# An antibody Fv against SphR

The site on SphR, the alkaline phosphatase synthesis transcriptional regulatory protein, posed a problem of mixed chemistry. Its helices carried arginines and lysines close to glutamates, while an adjoining loop offered tyrosine rings, backbone groups and an aspartate. A binder had to accommodate both charges and find partners for the polar groups it buried.

Target sequence: MAIRDGKTVDLTAKEYDLIELLMRNPRRVYSRENLMNVVWGYAYAGDYRTVDVHIRRLREKLEKNPAEPEYIMTKWGVGYYFKG

Starting Fv: VH: QVQLQQSGPELVRPGASVKISCKASGYTSDLPGVNWVKQRPGQGLEWIGWIDTEIGNPKYNEKFKGKATLTVDKSSSTAFMQLSSLTSEDSAVYFCATVDDSGNNYWGQGTTVTVSS VL: DIVMTQAAFSNPVTLGTSASISCRSSKSLVYSDGNNALYWYLQRPGQSPQLLIYRASNRYSGVPDRFSGSGSGTDFALRISRVEAEDVGVYYCGQALEDTDTFGTGTKLELK

The two are predicted to dock like this:
Amino acid sequence: MAIRDGKTVDLTAKEYDLIELLMRNPRRVYSRENLMNVVWGYAYAGDYRTVDVHIRRLREKLEKNPAEPEYIMTKWGVGYYFKG
Amino acid sequence: QVQLQQSGPELVRPGASVKISCKASGYTSDLPGVNWVKQRPGQGLEWIGWIDTEIGNPKYNEKFKGKATLTVDKSSSTAFMQLSSLTSEDSAVYFCATVDDSGNNYWGQGTTVTVSS
Amino acid sequence: DIVMTQAAFSNPVTLGTSASISCRSSKSLVYSDGNNALYWYLQRPGQSPQLLIYRASNRYSGVPDRFSGSGSGTDFALRISRVEAEDVGVYYCGQALEDTDTFGTGTKLELK
Repeated sequence: MAIRDGKTVDLTAKEYDLIELLMRNPRRVYSRENLMNVVWGYAYAGDYRTVDVHIRRLREKLEKNPAEPEYIMTKWGVGYYFKG
Repeated sequence: QVQLQQSGPELVRPGASVKISCKASGYTSDLPGVNWVKQRPGQGLEWIGWIDTEIGNPKYNEKFKGKATLTVDKSSSTAFMQLSSLTSEDSAVYFCATVDDSGNNYWGQGTTVTVSS
Repeated sequence: DIVMTQAAFSNPVTLGTSASISCRSSKSLVYSDGNNALYWYLQRPGQSPQLLIYRASNRYSGVPDRFSGSGSGTDFALRISRVEAEDVGVYYCGQALEDTDTFGTGTKLELK
């Protein structure tokens, strides 16, 4: 469970692990492939779009405006990072 | 044991709508999303679309936009697909499928839709 | 759209021998890490499809080691050593590179 703007926000286990990784390493850009391998593991049978889905979920839950994120950022062509 | 249980077969008239369900049971974590796949008799697989079971955001194969509508009821762990304006081309078996957060792959048993005039 | 091409039938095989099924994509399926967004499924008669191989060469949990996947880019193959009667069915390749999934048309494995 996480708190944003004084509200409690429910995160799934993978959502939590993903945002924790990004926040612990601010401004470090992670590729989708790197994020999937670190958070889900190298033997995960899903596809790398799983990362994009979880980033969207995190933005919906944690950003004031998910379409214009302030913290959970995309570096186009490279990956995702936490602005910090 | 995780299982995807689909609703029973449907016999419907042209021009009607039908709503197929896919209920997930036997798991302790949320499923990330549900895929829907069409298979006409004697033919191959066509991907219809996918829906995020947490936030309810669907993505569609362009061919099925306007034909299929994907929704979820998170409280009952059930995904739905509604098919509208049915024609004989919609007669098929429809599957739901998912990959959970541990990487386990599940397919429902299929729902046969028969559109007869 | 990414078109996935398969022959409709494999060459008929004798039990205990090898079979190979080809799949070709209209676009490279390579991710930036070198893995390929290519998946193999088996559909036995009257059953739902089941995953065999993920990301071109990785066997899914519980799949016998007589199944192996190979290839990269646009050309892929599924090899079945020591074919058994339970291997009869239609084999589909599928791609998950972009937002829209597509399947090949399926290759039916037949016994002599």

All structures and binding effects here came from computation, with nothing measured. Numbering runs sequentially along each chain. Antibody residues are marked heavy or light, and all others belong to the target. Each variant was built on and compared with the baseline, the best design up to that point.

## The light chain at Arg49 and the heavy loops

Light A96Y + D101N left predicted affinity about the same, and the baseline stood. Light Tyr96 rested against target Asp47 as the alanine had, while light Asn101 replaced a salt bridge to Arg49 with a hydrogen bond. That charge pair appeared dispensable, at least in this combination.

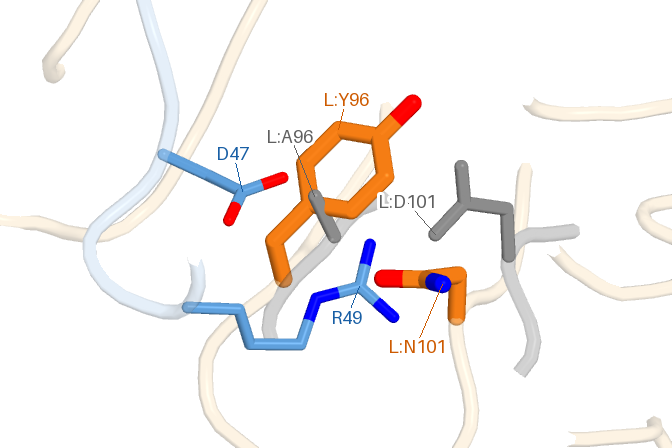
Light A96Y + D101N beside target Asp47 and Arg49, with old side chains gray, new ones orange and target residues blue. These views use one predicted model apiece and draw its polar contacts as dashes; a bond that most other predictions lack is treated as absent in the text.

Heavy D101F + light D33M was far less likely to bind, by the model. Heavy Asp101 had lain against Lys14, and light Asp33 had hydrogen-bonded to Tyr48 despite sitting near the like-charged Glu33. Both became nonpolar, and no reliable pose emerged to show which mattered more.

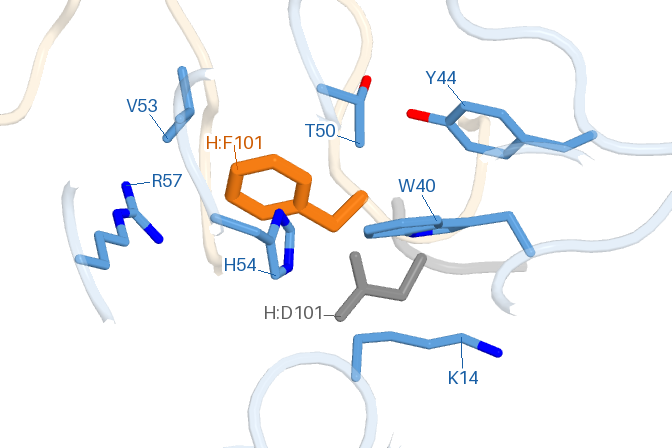
Heavy D101F with target Lys14, Trp40, Tyr44 and His54.

Heavy T53E + light D99Y produced a large predicted loss. Heavy Thr53 had only grazed Arg57, and light Asp99 had bonded to Arg49 through its backbone. The variant could not be placed with confidence, and those old contacts did not explain the loss.

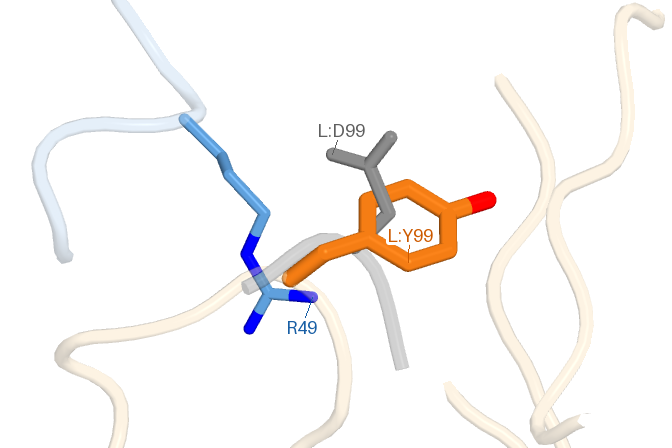
Light D99Y beside target Arg49.

Light A96S + D101T was predicted to stabilize the complex and became the baseline. Light Ser96 kept the contact with Asp47, and light Thr101 exchanged the Arg49 salt bridge for a hydrogen bond. The tyrosine and asparagine pair had made the same contacts without a gain, so small hydroxyl side chains may simply have fitted better here.

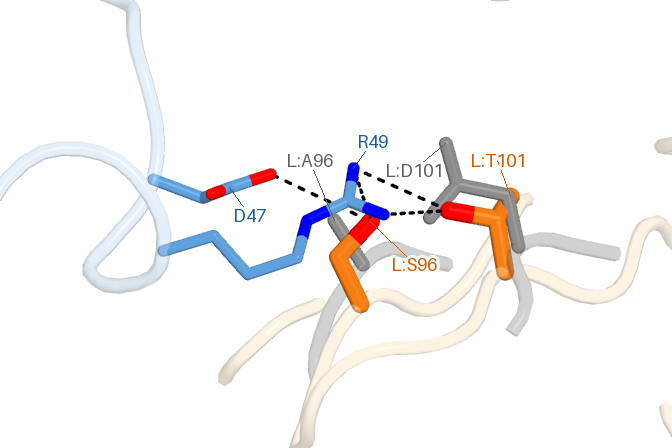
Light A96S + D101T beside target Asp47 and Arg49.

## The Arg57 helix and the tyrosine loop

Heavy I55Y + light Y31M scored below the baseline. Heavy Ile55 had lain along Arg56 and Arg57, whereas the tyrosine met Arg57 and Glu60. Light Met31 kept the old ring's contact with Tyr48 and added Glu33, but light Arg55 lost its bond to the Gly46 backbone. Either swap could have been responsible.

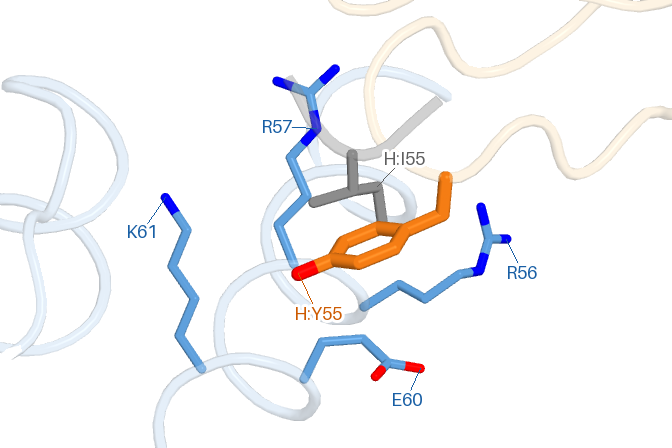
Heavy I55Y with target Arg56, Arg57, Glu60 and Lys61.

Predicted affinity was also lower for heavy I55W + light T100H. The tryptophan likewise traded Arg56 for Glu60, and light His100 lost the threonine's faint contact with Arg49. Two losses involving rings at heavy 55 suggested a poor fit for aromatics, though neither was tested alone.

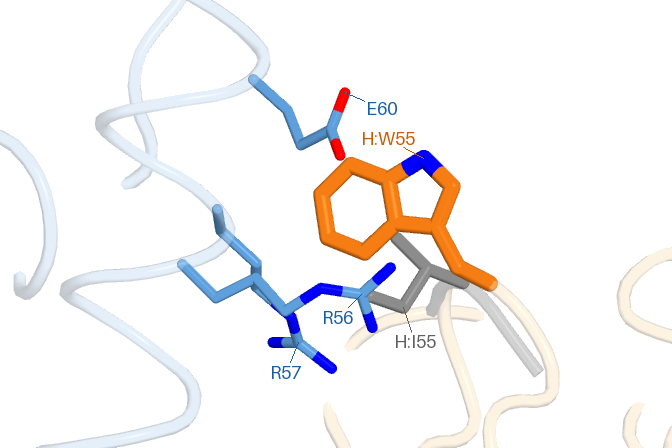
Heavy I55W with target Arg56, Arg57 and Glu60, the old binder laid onto the new pose.

Heavy D52E + light Y54M was predicted to destabilize the complex. Heavy Asp52 had packed against Val53 and formed a salt bridge with Arg57, and the longer glutamate kept neither firmly. Light Met54, in the framework, lacked the tyrosine's bond to the Ala43 backbone and its contact with Tyr44. A new bridge from heavy Glu54 to Arg57 evidently did not compensate.

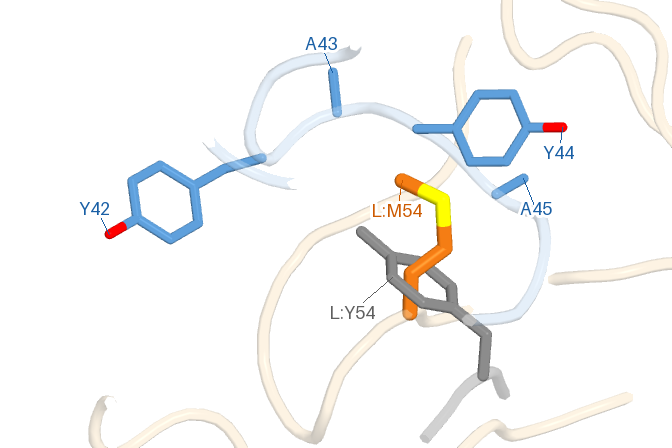
Light Y54M against the target loop from Tyr42 to Ala45.

Heavy N35Q + D52N scored far below the baseline. Heavy Asn35 had been at the fringe of Arg49, while heavy Asp52 had supplied a charge to pair with Arg57. Removing that charge was a plausible cause, although the model found no dependable pose to confirm it.

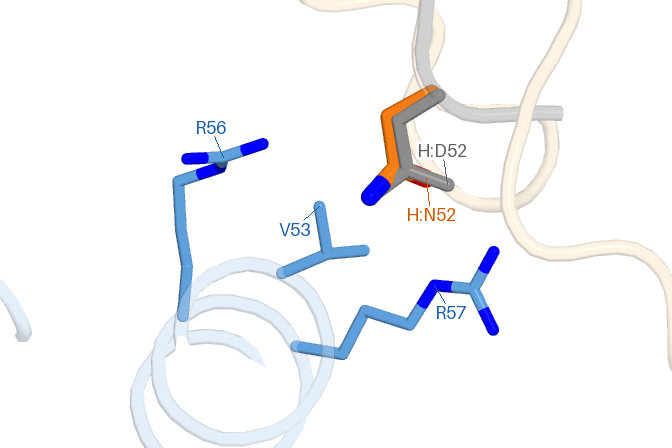
Heavy D52N with target Val53, Arg56 and Arg57, the variant laid onto the earlier design's pose.

Heavy L31I + light L97Y made no appreciable difference to predicted affinity. Heavy Leu31's backbone bond to Arg57 faded to a marginal contact with isoleucine, and light Tyr97 lost the leucine's slight touch on Arg32. Heavy Asp30 gained contact with Thr12, but the baseline stayed.

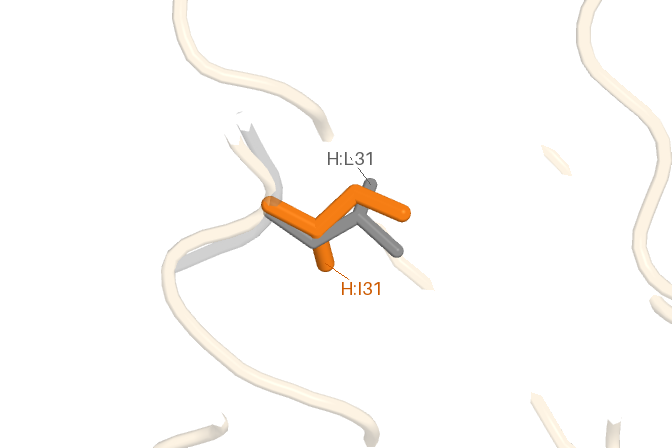
Heavy L31I, with no target residue near enough to draw.

Heavy I55M + light N35Q scored level with the baseline, which was kept. The methionine left Arg56 and lay along Arg57, Glu60 and Lys61, while light Gln35 gave up the asparagine's hydrogen bond to Tyr48. Losing Arg56 was therefore not always costly, and a flexible chain may have adapted where rings could not.

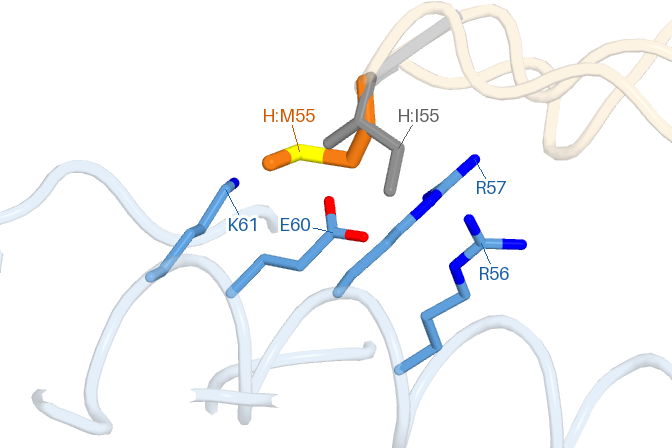
Heavy I55M with target Arg56, Arg57, Glu60 and Lys61.

Heavy G103N + light T101S brought neither a predicted gain nor a loss. Where glycine had hardly reached the loop, heavy Asn103 bonded to the Ala43 and Ala45 backbone and packed against Tyr44. Light Ser101, however, lost the threonine's bond to Arg49. The effects may have cancelled, and neither swap was kept.

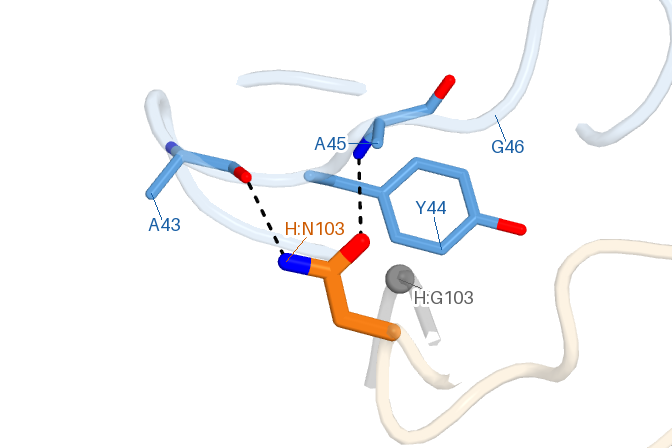
Heavy G103N beside target Ala43, Tyr44, Ala45 and Gly46.

Light R55K + D99N lowered predicted affinity. Light Arg55 had packed against Met36 and bonded to the backbone of both Tyr44 and Gly46, but lysine only skimmed these residues. Arginine's broad guanidinium can span several acceptors, and its loss probably outweighed light Asn99's new bond to Arg32 and packing against Arg49.

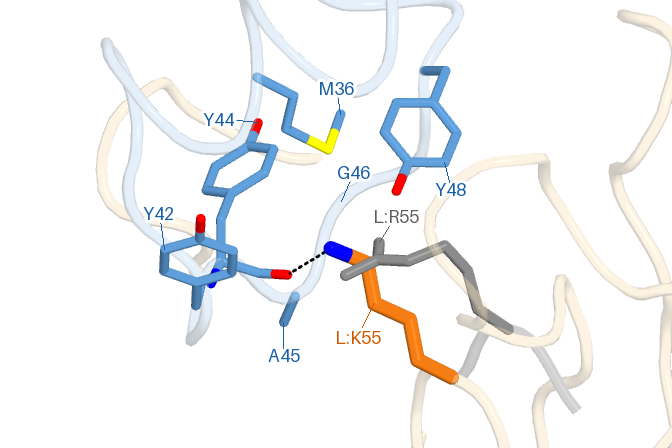
Light R55K with target Met36, Tyr44, Gly46 and Tyr48.

## Around Trp40, Asp47 and Glu33

Heavy G33Y + D101N gave a predicted gain and became the baseline. Heavy Gly33 had made no lasting contact, whereas the tyrosine hydrogen-bonded to Asp47 and lay against Arg49. Heavy Asn101 kept the aspartate's contact with Lys14 and bond to Trp40, and also packed against that ring. Heavy Asn35 and Asn105 gained bonds to Arg49 and the Ala45 backbone, respectively. Filling the space beside the glycine was an attractive explanation, but either swap could have contributed.

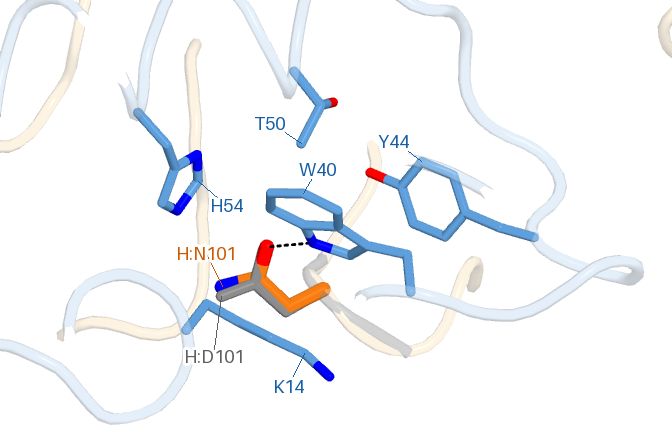
Heavy D101N with target Lys14, Trp40, Tyr44 and His54.

Heavy N101Y + light Y31M had much lower predicted affinity. Heavy Tyr101 still touched Lys14 but lost Trp40, and heavy Asp100 and Asn105 lost their bonds to the target loop. Light Met31 retained the tyrosine's contacts with Glu33 and Tyr48. Together with the earlier phenylalanine result, this suggested that a ring at heavy 101 disrupted the seating of CDR-H3, though light Met31 had also appeared in an earlier loss.

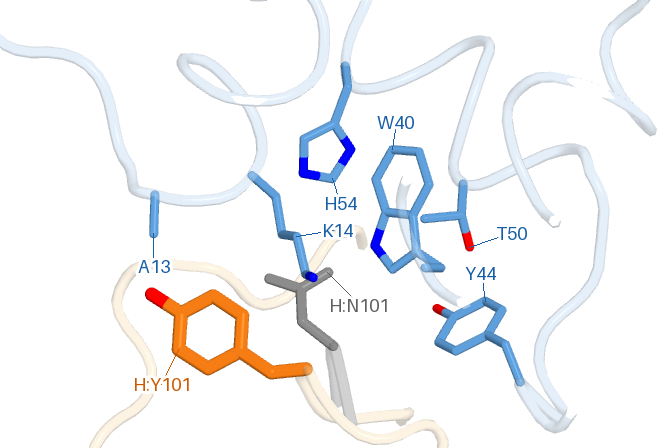
Heavy N101Y with target Lys14, Trp40, Tyr44 and His54.

Heavy Y33H + N57W was less likely to bind, by the model. Heavy His33 touched Val53 but lacked the tyrosine's contacts with Asp47 and Arg49, perhaps because it was too short. Heavy Trp57 packed against Arg56, which the asparagine had only brushed, while heavy Trp50 lost its own contact there.

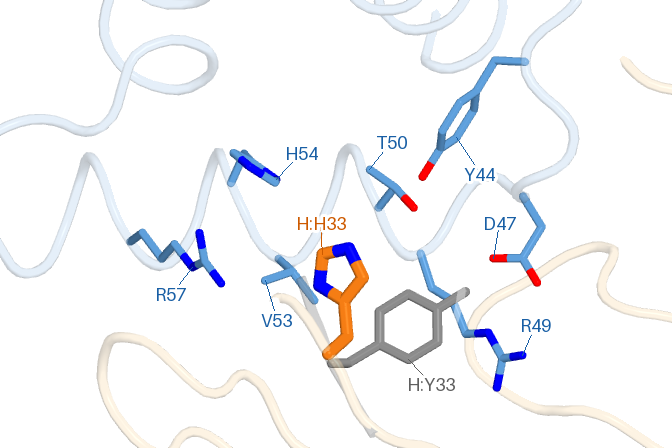
Heavy Y33H with target Asp47, Arg49 and Val53.

Light S32K + Y39H scored above the baseline and replaced it. Light Lys32 gave up the serine's bonds to Glu33 and only grazed Gly77. Light His39 lost the tyrosine's bond to the Gly46 backbone and scarcely reached Asp47. Light Asn35 gained a bond to Tyr48, but the contacts, mostly losses, did not explain the result. Added positive charge near Glu33 and light Asp33 may have helped.

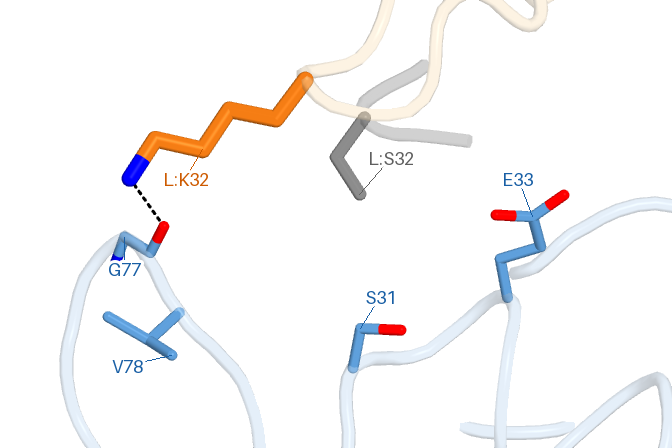
Light S32K with target Ser31, Glu33 and Gly77.

## The whole interface

The best design carried heavy G33Y + D101N and light S32K + Y39H + A96S + D101T. Its modelled interface was confident, and its predicted affinity was far higher than that of the starting Fv.

Final Fv: VH: QVQLQQSGPELVRPGASVKISCKASGYTSDLPYVNWVKQRPGQGLEWIGWIDTEIGNPKYNEKFKGKATLTVDKSSSTAFMQLSSLTSEDSAVYFCATVDNSGNNYWGQGTTVTVSS VL: DIVMTQAAFSNPVTLGTSASISCRSSKSLVYKDGNNALHWYLQRPGQSPQLLIYRASNRYSGVPDRFSGSGSGTDFALRISRVEAEDVGVYYCGQSLEDTTTFGTGTKLELK

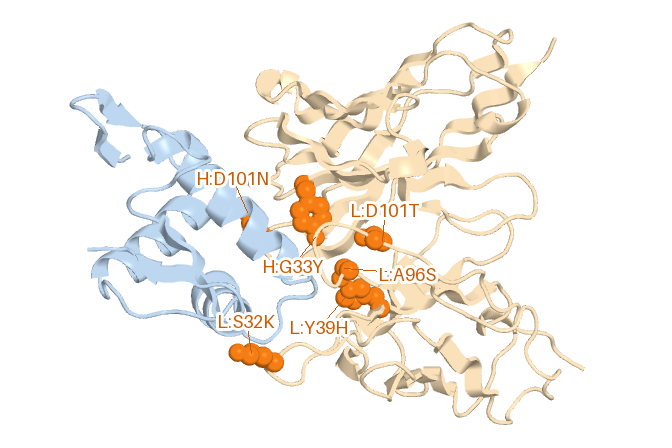
The final complex, with the target pale blue, the binder pale orange and side chains changed from the start as orange spheres.

Although every swap was tested in a pair, the predictions favored some consistent chemistry. On the basic helix, they favored a short carboxylate at heavy 52 for Arg57, with heavy Asp30 and Glu54 also pairing with Arg57 and Lys61, respectively. Heavy 55 suited an aliphatic side chain, either isoleucine or methionine.

Around Asp47 and Arg49, the predictions favored neutral hydroxyl groups: tyrosine at heavy 33, serine at light 96 and threonine at light 101, all hydrogen-bonded in the final model. The backbone from Ala43 to Gly46 called for hydrogen-bond donors, notably light Tyr54 and Arg55, and Trp40 suited a compact polar residue such as heavy Asn101. Light Lys32 and His39 were favored together for reasons that remained unclear.

The predictions argued against rings at heavy 55 or 101, lengthening or neutralizing heavy Asp52, shortening heavy Tyr33, and replacing light Tyr31, Tyr54 or Arg55 with the flexible side chains tried there.